# Editing a minibinder against a RelE/ParE family toxin

The starting design is a helical minibinder of 79 residues, set against a type II toxin-antitoxin system RelE/ParE family toxin from Pseudonocardiales. Every structure and outcome here comes from a computer model, not an experiment.

Target sequence: MYRVVTYPEASDQIDELPPHLLGDYARALDVLAAAPWDGPPHNANNPDAEVRRWLFGPLGVGQVLYLVLEREREVHVLRVVWLELPDD

Starting binder: SMSPEEAMEASILKVQRLFKEGKLKNAKLVKKIVKRMQRTNDPDEVIEMLKDEDDDELKKTLKDFIKIQFKVQKMMANQ

Computed backbone of the complex, before any changes:
């Protein structure tokens, strides 16, 4: 298992996550902690890059930007972004 | 060049910016687009939903969002 380290910018973003994405985000972190190198989408131009993106939520409208520190067995969460639609 | 993942983030942020600036007031249209994308593998079917949209910037932004979303979903399905 990899230890998850959340950077301050990402922590602020996670605090703003809408409730309907919280479960999907939690599941994404569980996958990253277990297998961070298995993360789609695969970047064909730089497939071995330690900076990676993991999509979550309906249709992948949420995204985790993370760094894999393999030697340390750590995943650093750098940013979290999502499509947030206002109430009608 | 931008990776598909970077392009996806950029498209999300551009749609989000249009909402925050008040230029995209019809969240219902975007919600319908997202819902339709769950039901089809054809991006042109979803882009057709924009045929009556008169705002060229909004139309282009949503077309780009739809296209990159299908490209990323295809990449994820091939994992």
């Amino acid at each position: 298992m990899y230890r998850v380290v959340t950077y301050p910018e990402a922590s602020d973003q996670i605090d703003e996550l809408p409730p309907h994405l919280l479960g999907d985000y939690a599941r994404a972190l569980d996958v990253l902690a277990a297998a961070p190198w298995d993360g789609p989408p695969h970047n064909a131009n730089n497939p071995d890059a330690e900076v990676r993106r993991w999509l979550f939520g309906p249709l992948g409208v949420g995204q985790v930007l993370y760094l894999v520190l393999e030697r340390e067995r750590e995943v650093h969460v750098l940013r979290v972004v999502w499509l947030e639609l206002p109430d009608d | 060049s931008m990776s598909p993942e970077e392009a996806m983030e950029a498209s999300i942020l551009k749609v989000q910016r249009l909402f925050k600036e008040g230029k995209l007031k019809n969240a219902k249209l975007v919600k319908k687009i997202v819902k339709r994308m769950q039901r089809t593998n054809d991006p042109d079917e979803v882009i057709e939903m924009l045929k009556d949209e008169d705002d060229d910037e909004l139309k282009k932004t949503l077309k780009d969002f739809i296209k990159i979303q299908f490209k990323v979903q295809k990449m994820m399905a091939n994992q």

The binder's helix 1 lies against the target's strand residues Arg53, Arg79, Val81 and Trp82, and reaches the loop running from Leu83 to Pro86. Helix 2 touches that loop and target Leu59, while helix 4 meets target Pro41, Leu55 and Leu59. Each variant edits the binder and is compared with the working design, the best one so far.

## Leu24 to Lys

What does a positive charge do here in helix 2? The model finds the variant more likely to bind, and it becomes the working design. Neither side chain keeps a steady hold on the target, so any effect is probably indirect. Elsewhere, binder Met8 now packs against target Val61.

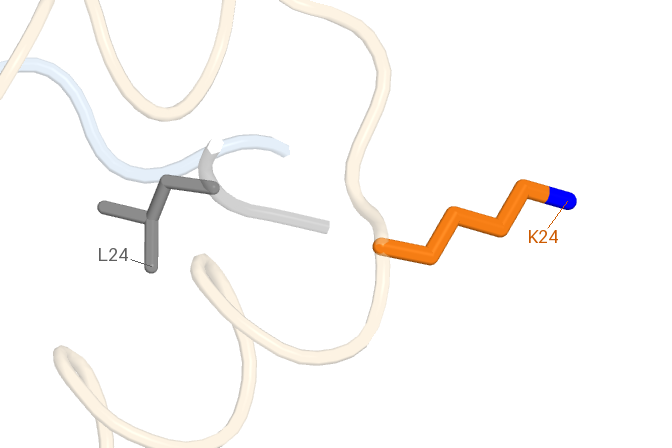
Leu24 to Lys, with the old binder overlaid on the new pose, the old side chain gray and the new one orange; target residues, blue in close-ups, are too distant to appear. Only one of the repeated predictions is pictured each time, with dashes for its possible hydrogen bonds; the text goes by what most predictions agree on, which may be fewer bonds.

## Ala27 to Pro

Can helix 2 take a proline? Binding becomes far less likely, by the model. Ala27 rests against target Pro86, but the variant has no reliable placement. Proline lacks a backbone hydrogen-bond donor and may distort the helix.

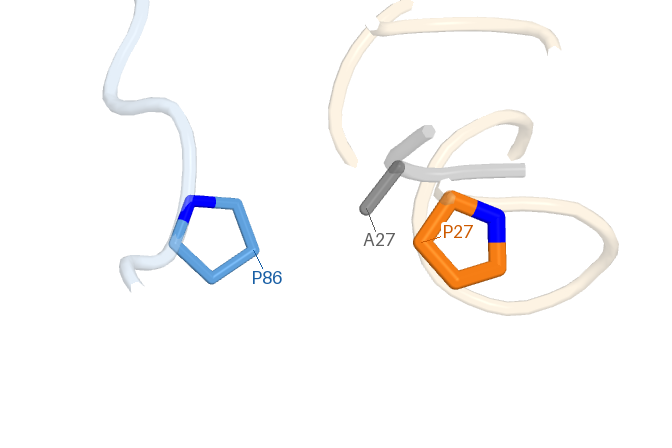
Ala27 to Pro, overlaid on the earlier pose beside target Pro86.

## Glu9 to Val

How does valine fare in place of this helix 1 acid? The model rates it less likely to bind. Glu9 forms salt bridges with target Arg53 and Arg79 and packs against Val81. The variant sits differently, with Val9 only grazing target residues 84 to 86, which suggests the charge pairing helps position the binder.

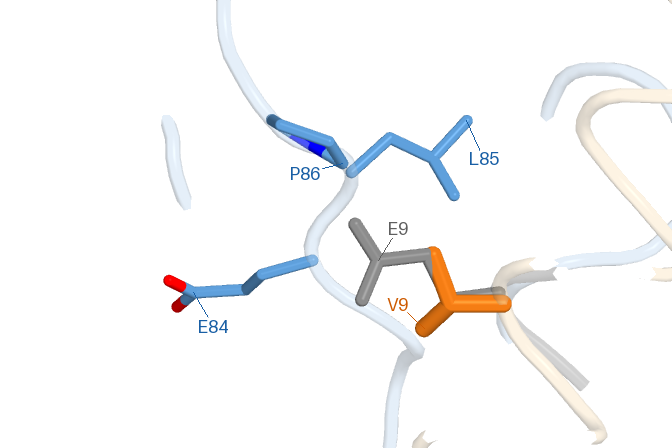
Glu9 to Val near target Glu84, Leu85 and Pro86, with the old binder overlaid on the new pose.

## Gln69 to Asp

What about a shorter, acidic residue in helix 4? This variant is far more likely to bind, by the model, and is carried forward. Asp69 still touches target Leu59 but gives up glutamine's hydrogen bond to its backbone. Binder Gln16 switches its hydrogen bond from the backbone of target Trp82 to that of Glu84, and binder Phe19 and Lys31 gain contact with target Glu84 and Pro86, respectively. The benefit may come from this resettling, since the local contacts don't explain it.

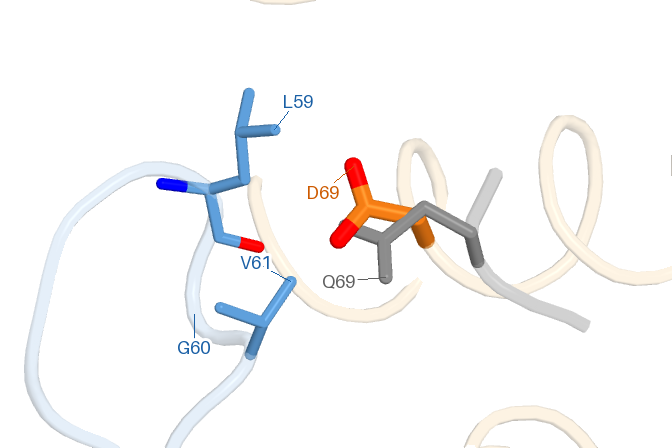
Gln69 to Asp beside target Leu59, Gly60 and Val61.

## Gln73 to Asp

Does the same swap work one turn along? Here the model makes binding far less likely. Gln73 lies against target Leu59, and with aspartate the complex becomes uncertain. A short, charged side chain may be a poor cover for that leucine.

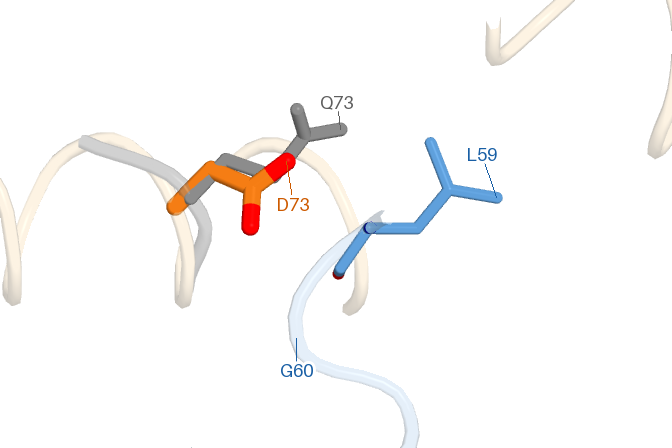
Gln73 to Asp, overlaid on the earlier pose by target Leu59 and Gly60.

## Glu5 to Asp and Gln73 to Tyr

What follows from shortening an acid in helix 1 and adding a ring in helix 4? Predicted chances of binding fall sharply. Glu5 packs against target Pro40, Arg53 and Leu55, and Gln73 against Leu59. The variant finds no dependable pose, and either edit could be responsible.

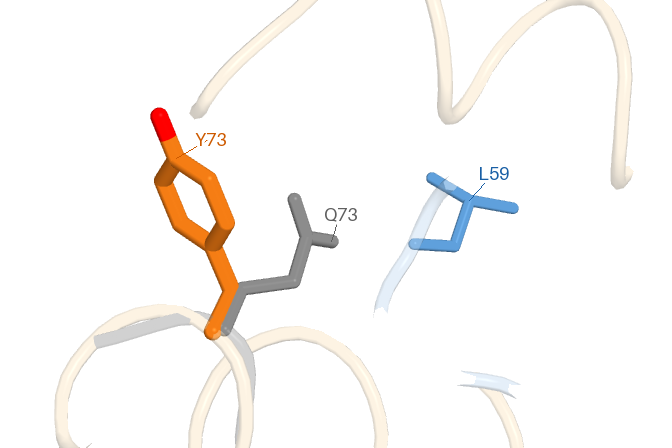
Gln73 to Tyr, overlaid on the earlier pose by target Leu59.

## Glu6 to Leu and Asp69 to Trp

Can two acids give way to hydrophobic residues? The pair is far less likely to bind, by the model. Position 6 moves from target His42 to Arg53. Trp69 hydrogen-bonds to the backbone of target Leu59, while binder Met37 and Gln73 lose touch with that leucine and Val34 gains it. The bulky ring may disturb this patch, though the two edits cannot be separated.

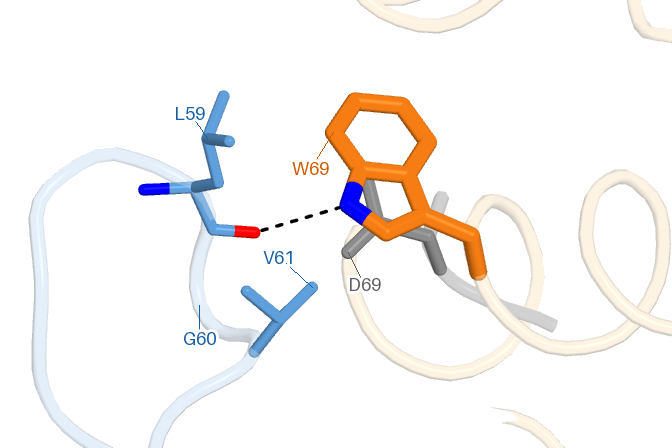
Asp69 to Trp beside target Leu59, Gly60 and Val61.

## Gln73 to Thr

Would a small, neutral residue serve at 73? The model judges binding far less likely, and cannot place the variant with confidence. Threonine may be too short to reach target Leu59 as glutamine does, and its branching suits helices poorly.

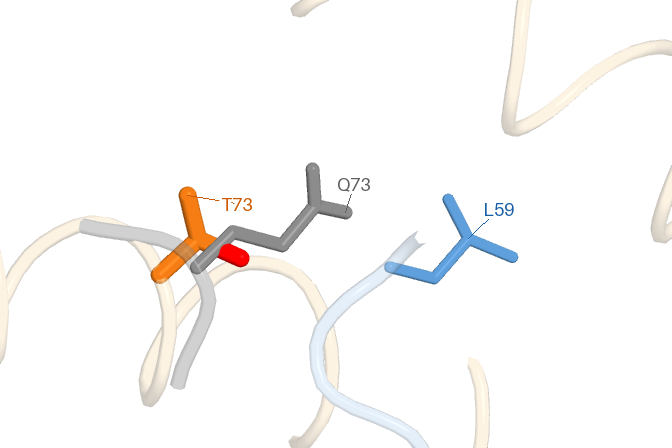
Gln73 to Thr, overlaid on the earlier pose by target Leu59.

## Glu5 to Leu

What does leucine do at position 5? It leaves the design less likely to bind, by the model. Leu5 keeps the contacts with target Pro40, Arg53 and Leu55, and the backbone hydrogen bond to target Gln63. However, binder Val72, Met76 and Gln79 each lose a contact, while others appear elsewhere. Glutamate's charge beside target Arg53 may be what is missed.

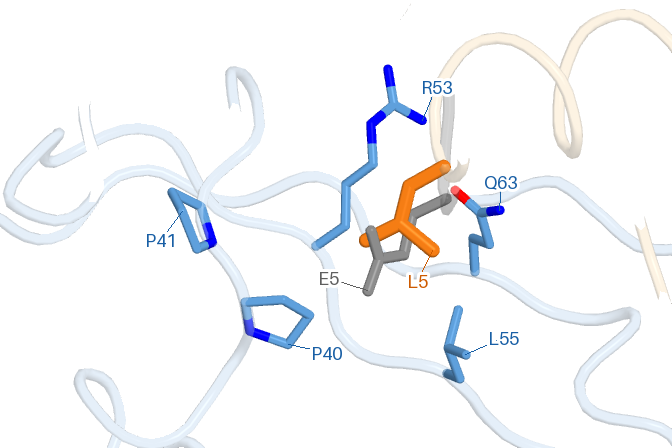
Glu5 to Leu among target Pro40, Pro41, Arg53, Leu55 and Gln63.

## Lys31 to Phe

Can an aromatic ring replace this helix 2 lysine? By the model, the variant is much less likely to bind. Lys31 hydrogen-bonds to the backbone of target Pro86 and lies against Asp88. Phenylalanine offers neither a side-chain donor nor a charge, which may explain why no clear pose emerges.

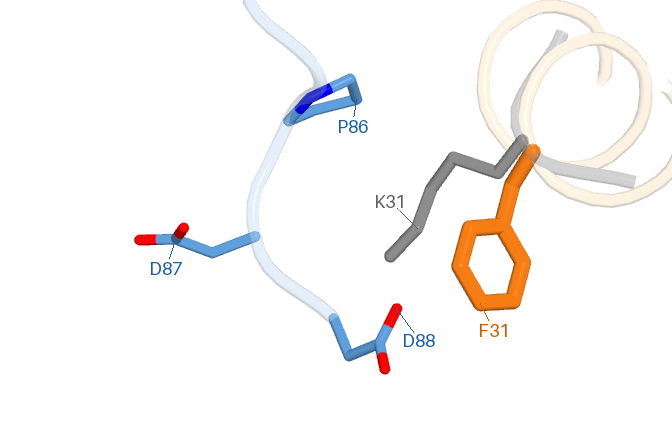
Lys31 to Phe, overlaid on the earlier pose near target Pro86, Asp87 and Asp88.

## Ser3 to Thr and Gln16 to Asn

What comes of two conservative edits, in the opening loop and helix 1? Together they make binding more likely, by the model, and both join the working design. Thr3 loses serine's hydrogen bond to the backbone of target His42 and only brushes Ala44. Asn16 keeps glutamine's bond to the backbone of target Glu84, and adds bonds to that residue's side chain and the Trp82 backbone. The shorter amide seems well matched here, though this variant alone cannot assign credit.

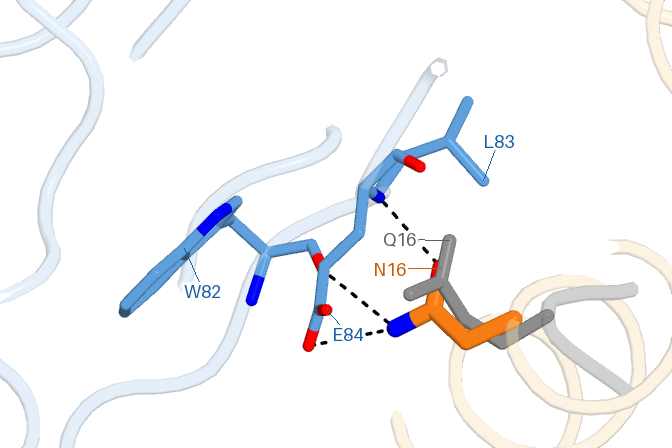
Gln16 to Asn beside target Trp82, Leu83 and Glu84.

## Glu5 to Phe and Val15 to Thr

How does helix 1 take a new ring and a new hydroxyl? The model considers this variant less likely to bind. Phe5 trades target Pro40 for Pro41 and His42, while Thr15 still meets target Leu83. Binder Val72, Met76 and Gln79 lose the same contacts as with Leu5, hinting at position 5, but threonine's polarity could also contribute.

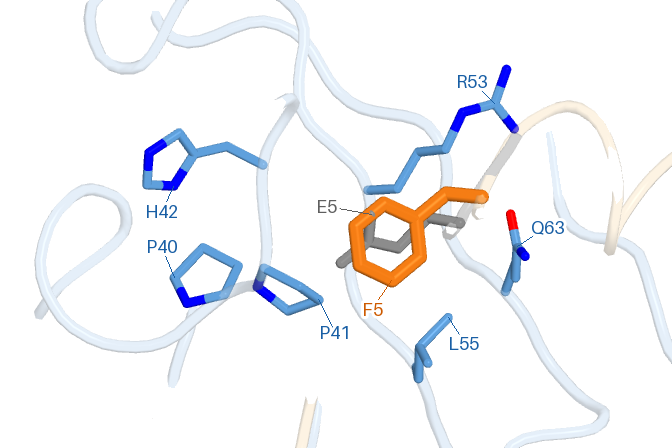
Glu5 to Phe among target Pro40, Pro41, His42, Arg53, Leu55 and Gln63.

## Val34 to Leu

Does a larger hydrophobic residue matter in helix 2? The predicted likelihood of binding hardly moves, so valine stays. Both side chains touch target Leu59 and Leu85. Leucine also reaches Leu83, to no evident benefit.

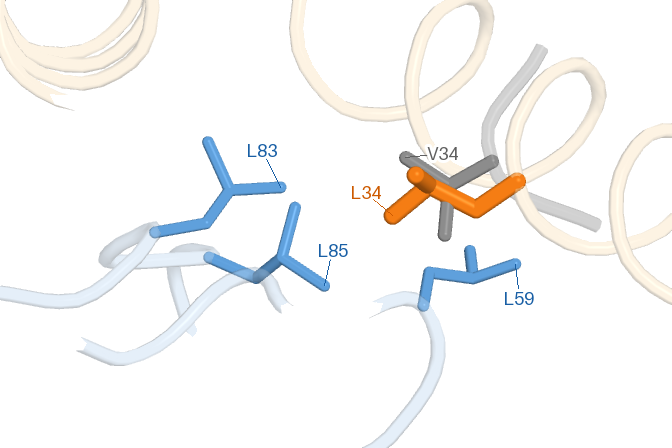
Val34 to Leu among target Leu59, Leu83 and Leu85.

## Glu6 to Ala and Ile12 to Val

What if two helix 1 side chains shrink? The variant is about as likely to bind, by the model, and is not kept. Ala6 nearly loses touch with target Arg53. Val12 stays on target Trp82 and swaps Val61 for Leu83, while binder Phe65 picks up Val61, perhaps compensating.

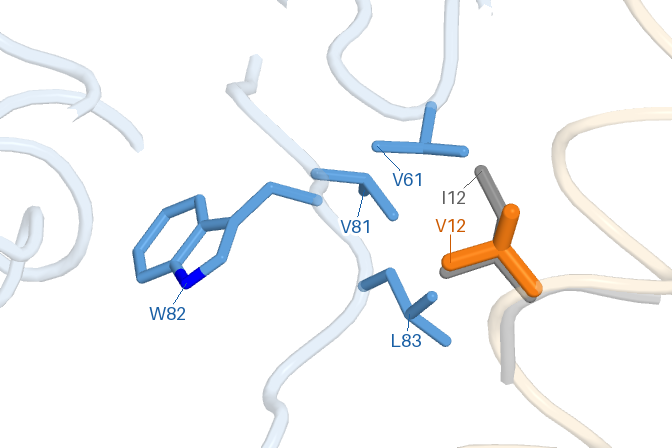
Ile12 to Val near target Val61, Val81, Trp82 and Leu83.

## Met8 to Asn and Gln38 to Lys

How do an amide in helix 1 and a charge in helix 2 fare? Binding looks far less likely to the model, which offers no trustworthy pose. Met8 packs against target Val61 and Gln38 against Leu59. Both edits raise polarity beside hydrophobic residues, so either might be at fault.

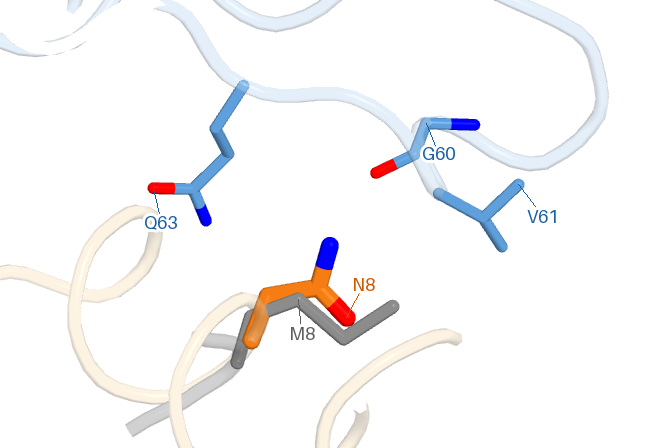
Met8 to Asn, overlaid on the earlier pose near target Gly60, Val61 and Gln63.

## Lys31 to Tyr

Does a ring with a hydroxyl suit position 31? The modelled chance of binding drops steeply. Lys31 now has a salt bridge to target Asp88 as well as its bond to Pro86, whereas Tyr31 meets Leu59 in a shifted pose. Binder Glu5 also leaves target Arg53, Leu55 and Gln63. Both aromatic results suggest that lysine helps anchor the binder.

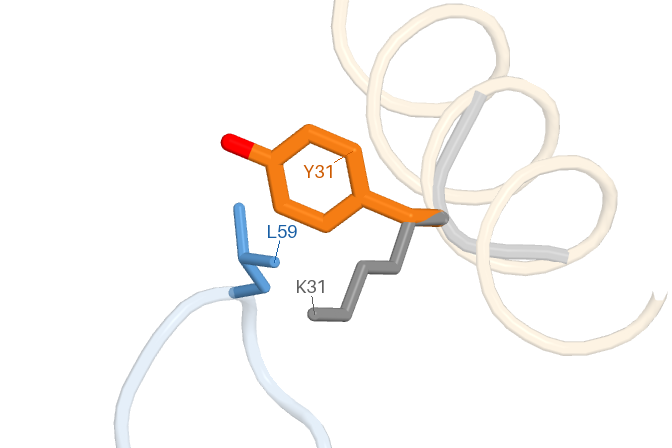
Lys31 to Tyr by target Leu59, with the old binder overlaid on the new pose.

## Thr3 to Ser

What happens when position 3 returns to serine? The model sees binding as about equally likely, and threonine stays. Thr3 skims target Ala44, and Ser3 skims His42. Because this variant isolates Asn16, the earlier paired gain appears to belong to that residue.

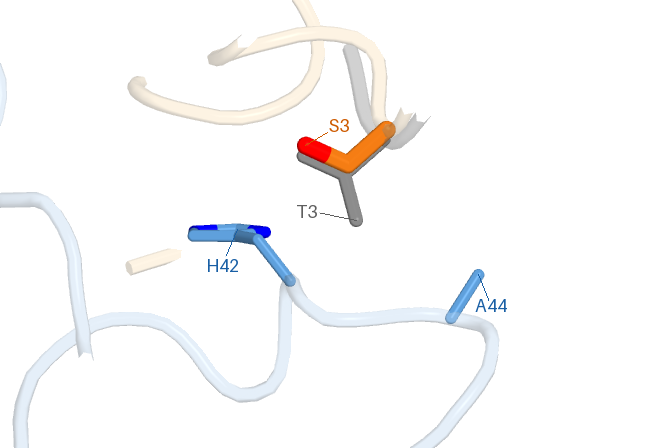
Thr3 to Ser near target His42 and Ala44.

## Gln73 to Lys

Can a long, positive side chain stand in at 73? It is less likely to bind, by the model. Lys73 still touches target Leu59, but binder Gln79 loses its contact with target Trp54 and its hydrogen bond to the Leu55 backbone. Length may explain why lysine does better than aspartate or threonine, though neutral glutamine remains preferred.

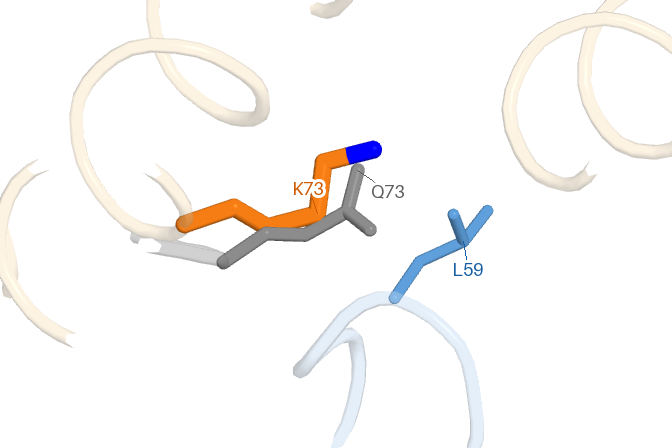
Gln73 to Lys beside target Leu59.

## What this target wants

The best design carries Ser3 to Thr, Gln16 to Asn, Leu24 to Lys and Gln69 to Asp. The model is confident of its interface and finds it far more likely to bind than the starting design.

Final binder: SMTPEEAMEASILKVNRLFKEGKKKNAKLVKKIVKRMQRTNDPDEVIEMLKDEDDDELKKTLKDFIKIDFKVQKMMANQ

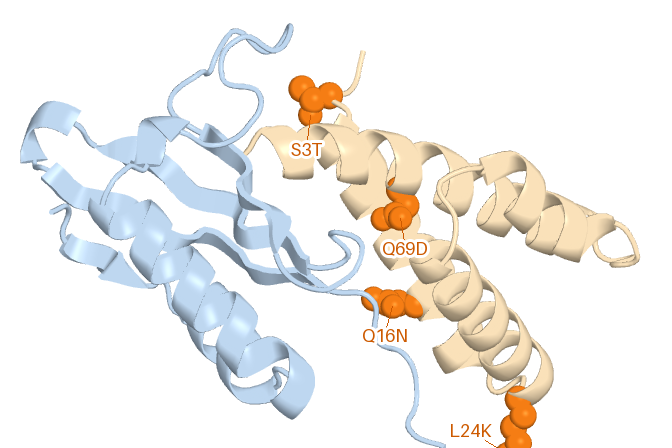
The final complex, with the target pale blue, the binder pale orange and the changed side chains as orange spheres.

The predictions favor polar anchors around a hydrophobic center. On the binder, that means Glu9 between target Arg53 and Arg79, Glu5 near Arg53, Lys31 at target Pro86 and Asp88, and Asn16 hydrogen-bonding to target Trp82 and Glu84. Beside target Leu59, they favor a short acid at 69 and a long, neutral amide at 73. Away from the interface, lysine is preferred to leucine at 24.

Binder Met8, Ile12, Val15, Phe19 and Val34 cover target Val61, Trp82, Leu83 and Leu85, with some room for similar side chains at 12 and 34. Positions 3 and 6 also appear tolerant. The predictions argue against proline at 27, aromatic rings at 31, short or charged residues at 73, and hydrophobic replacements for the glutamates at 5 and 9.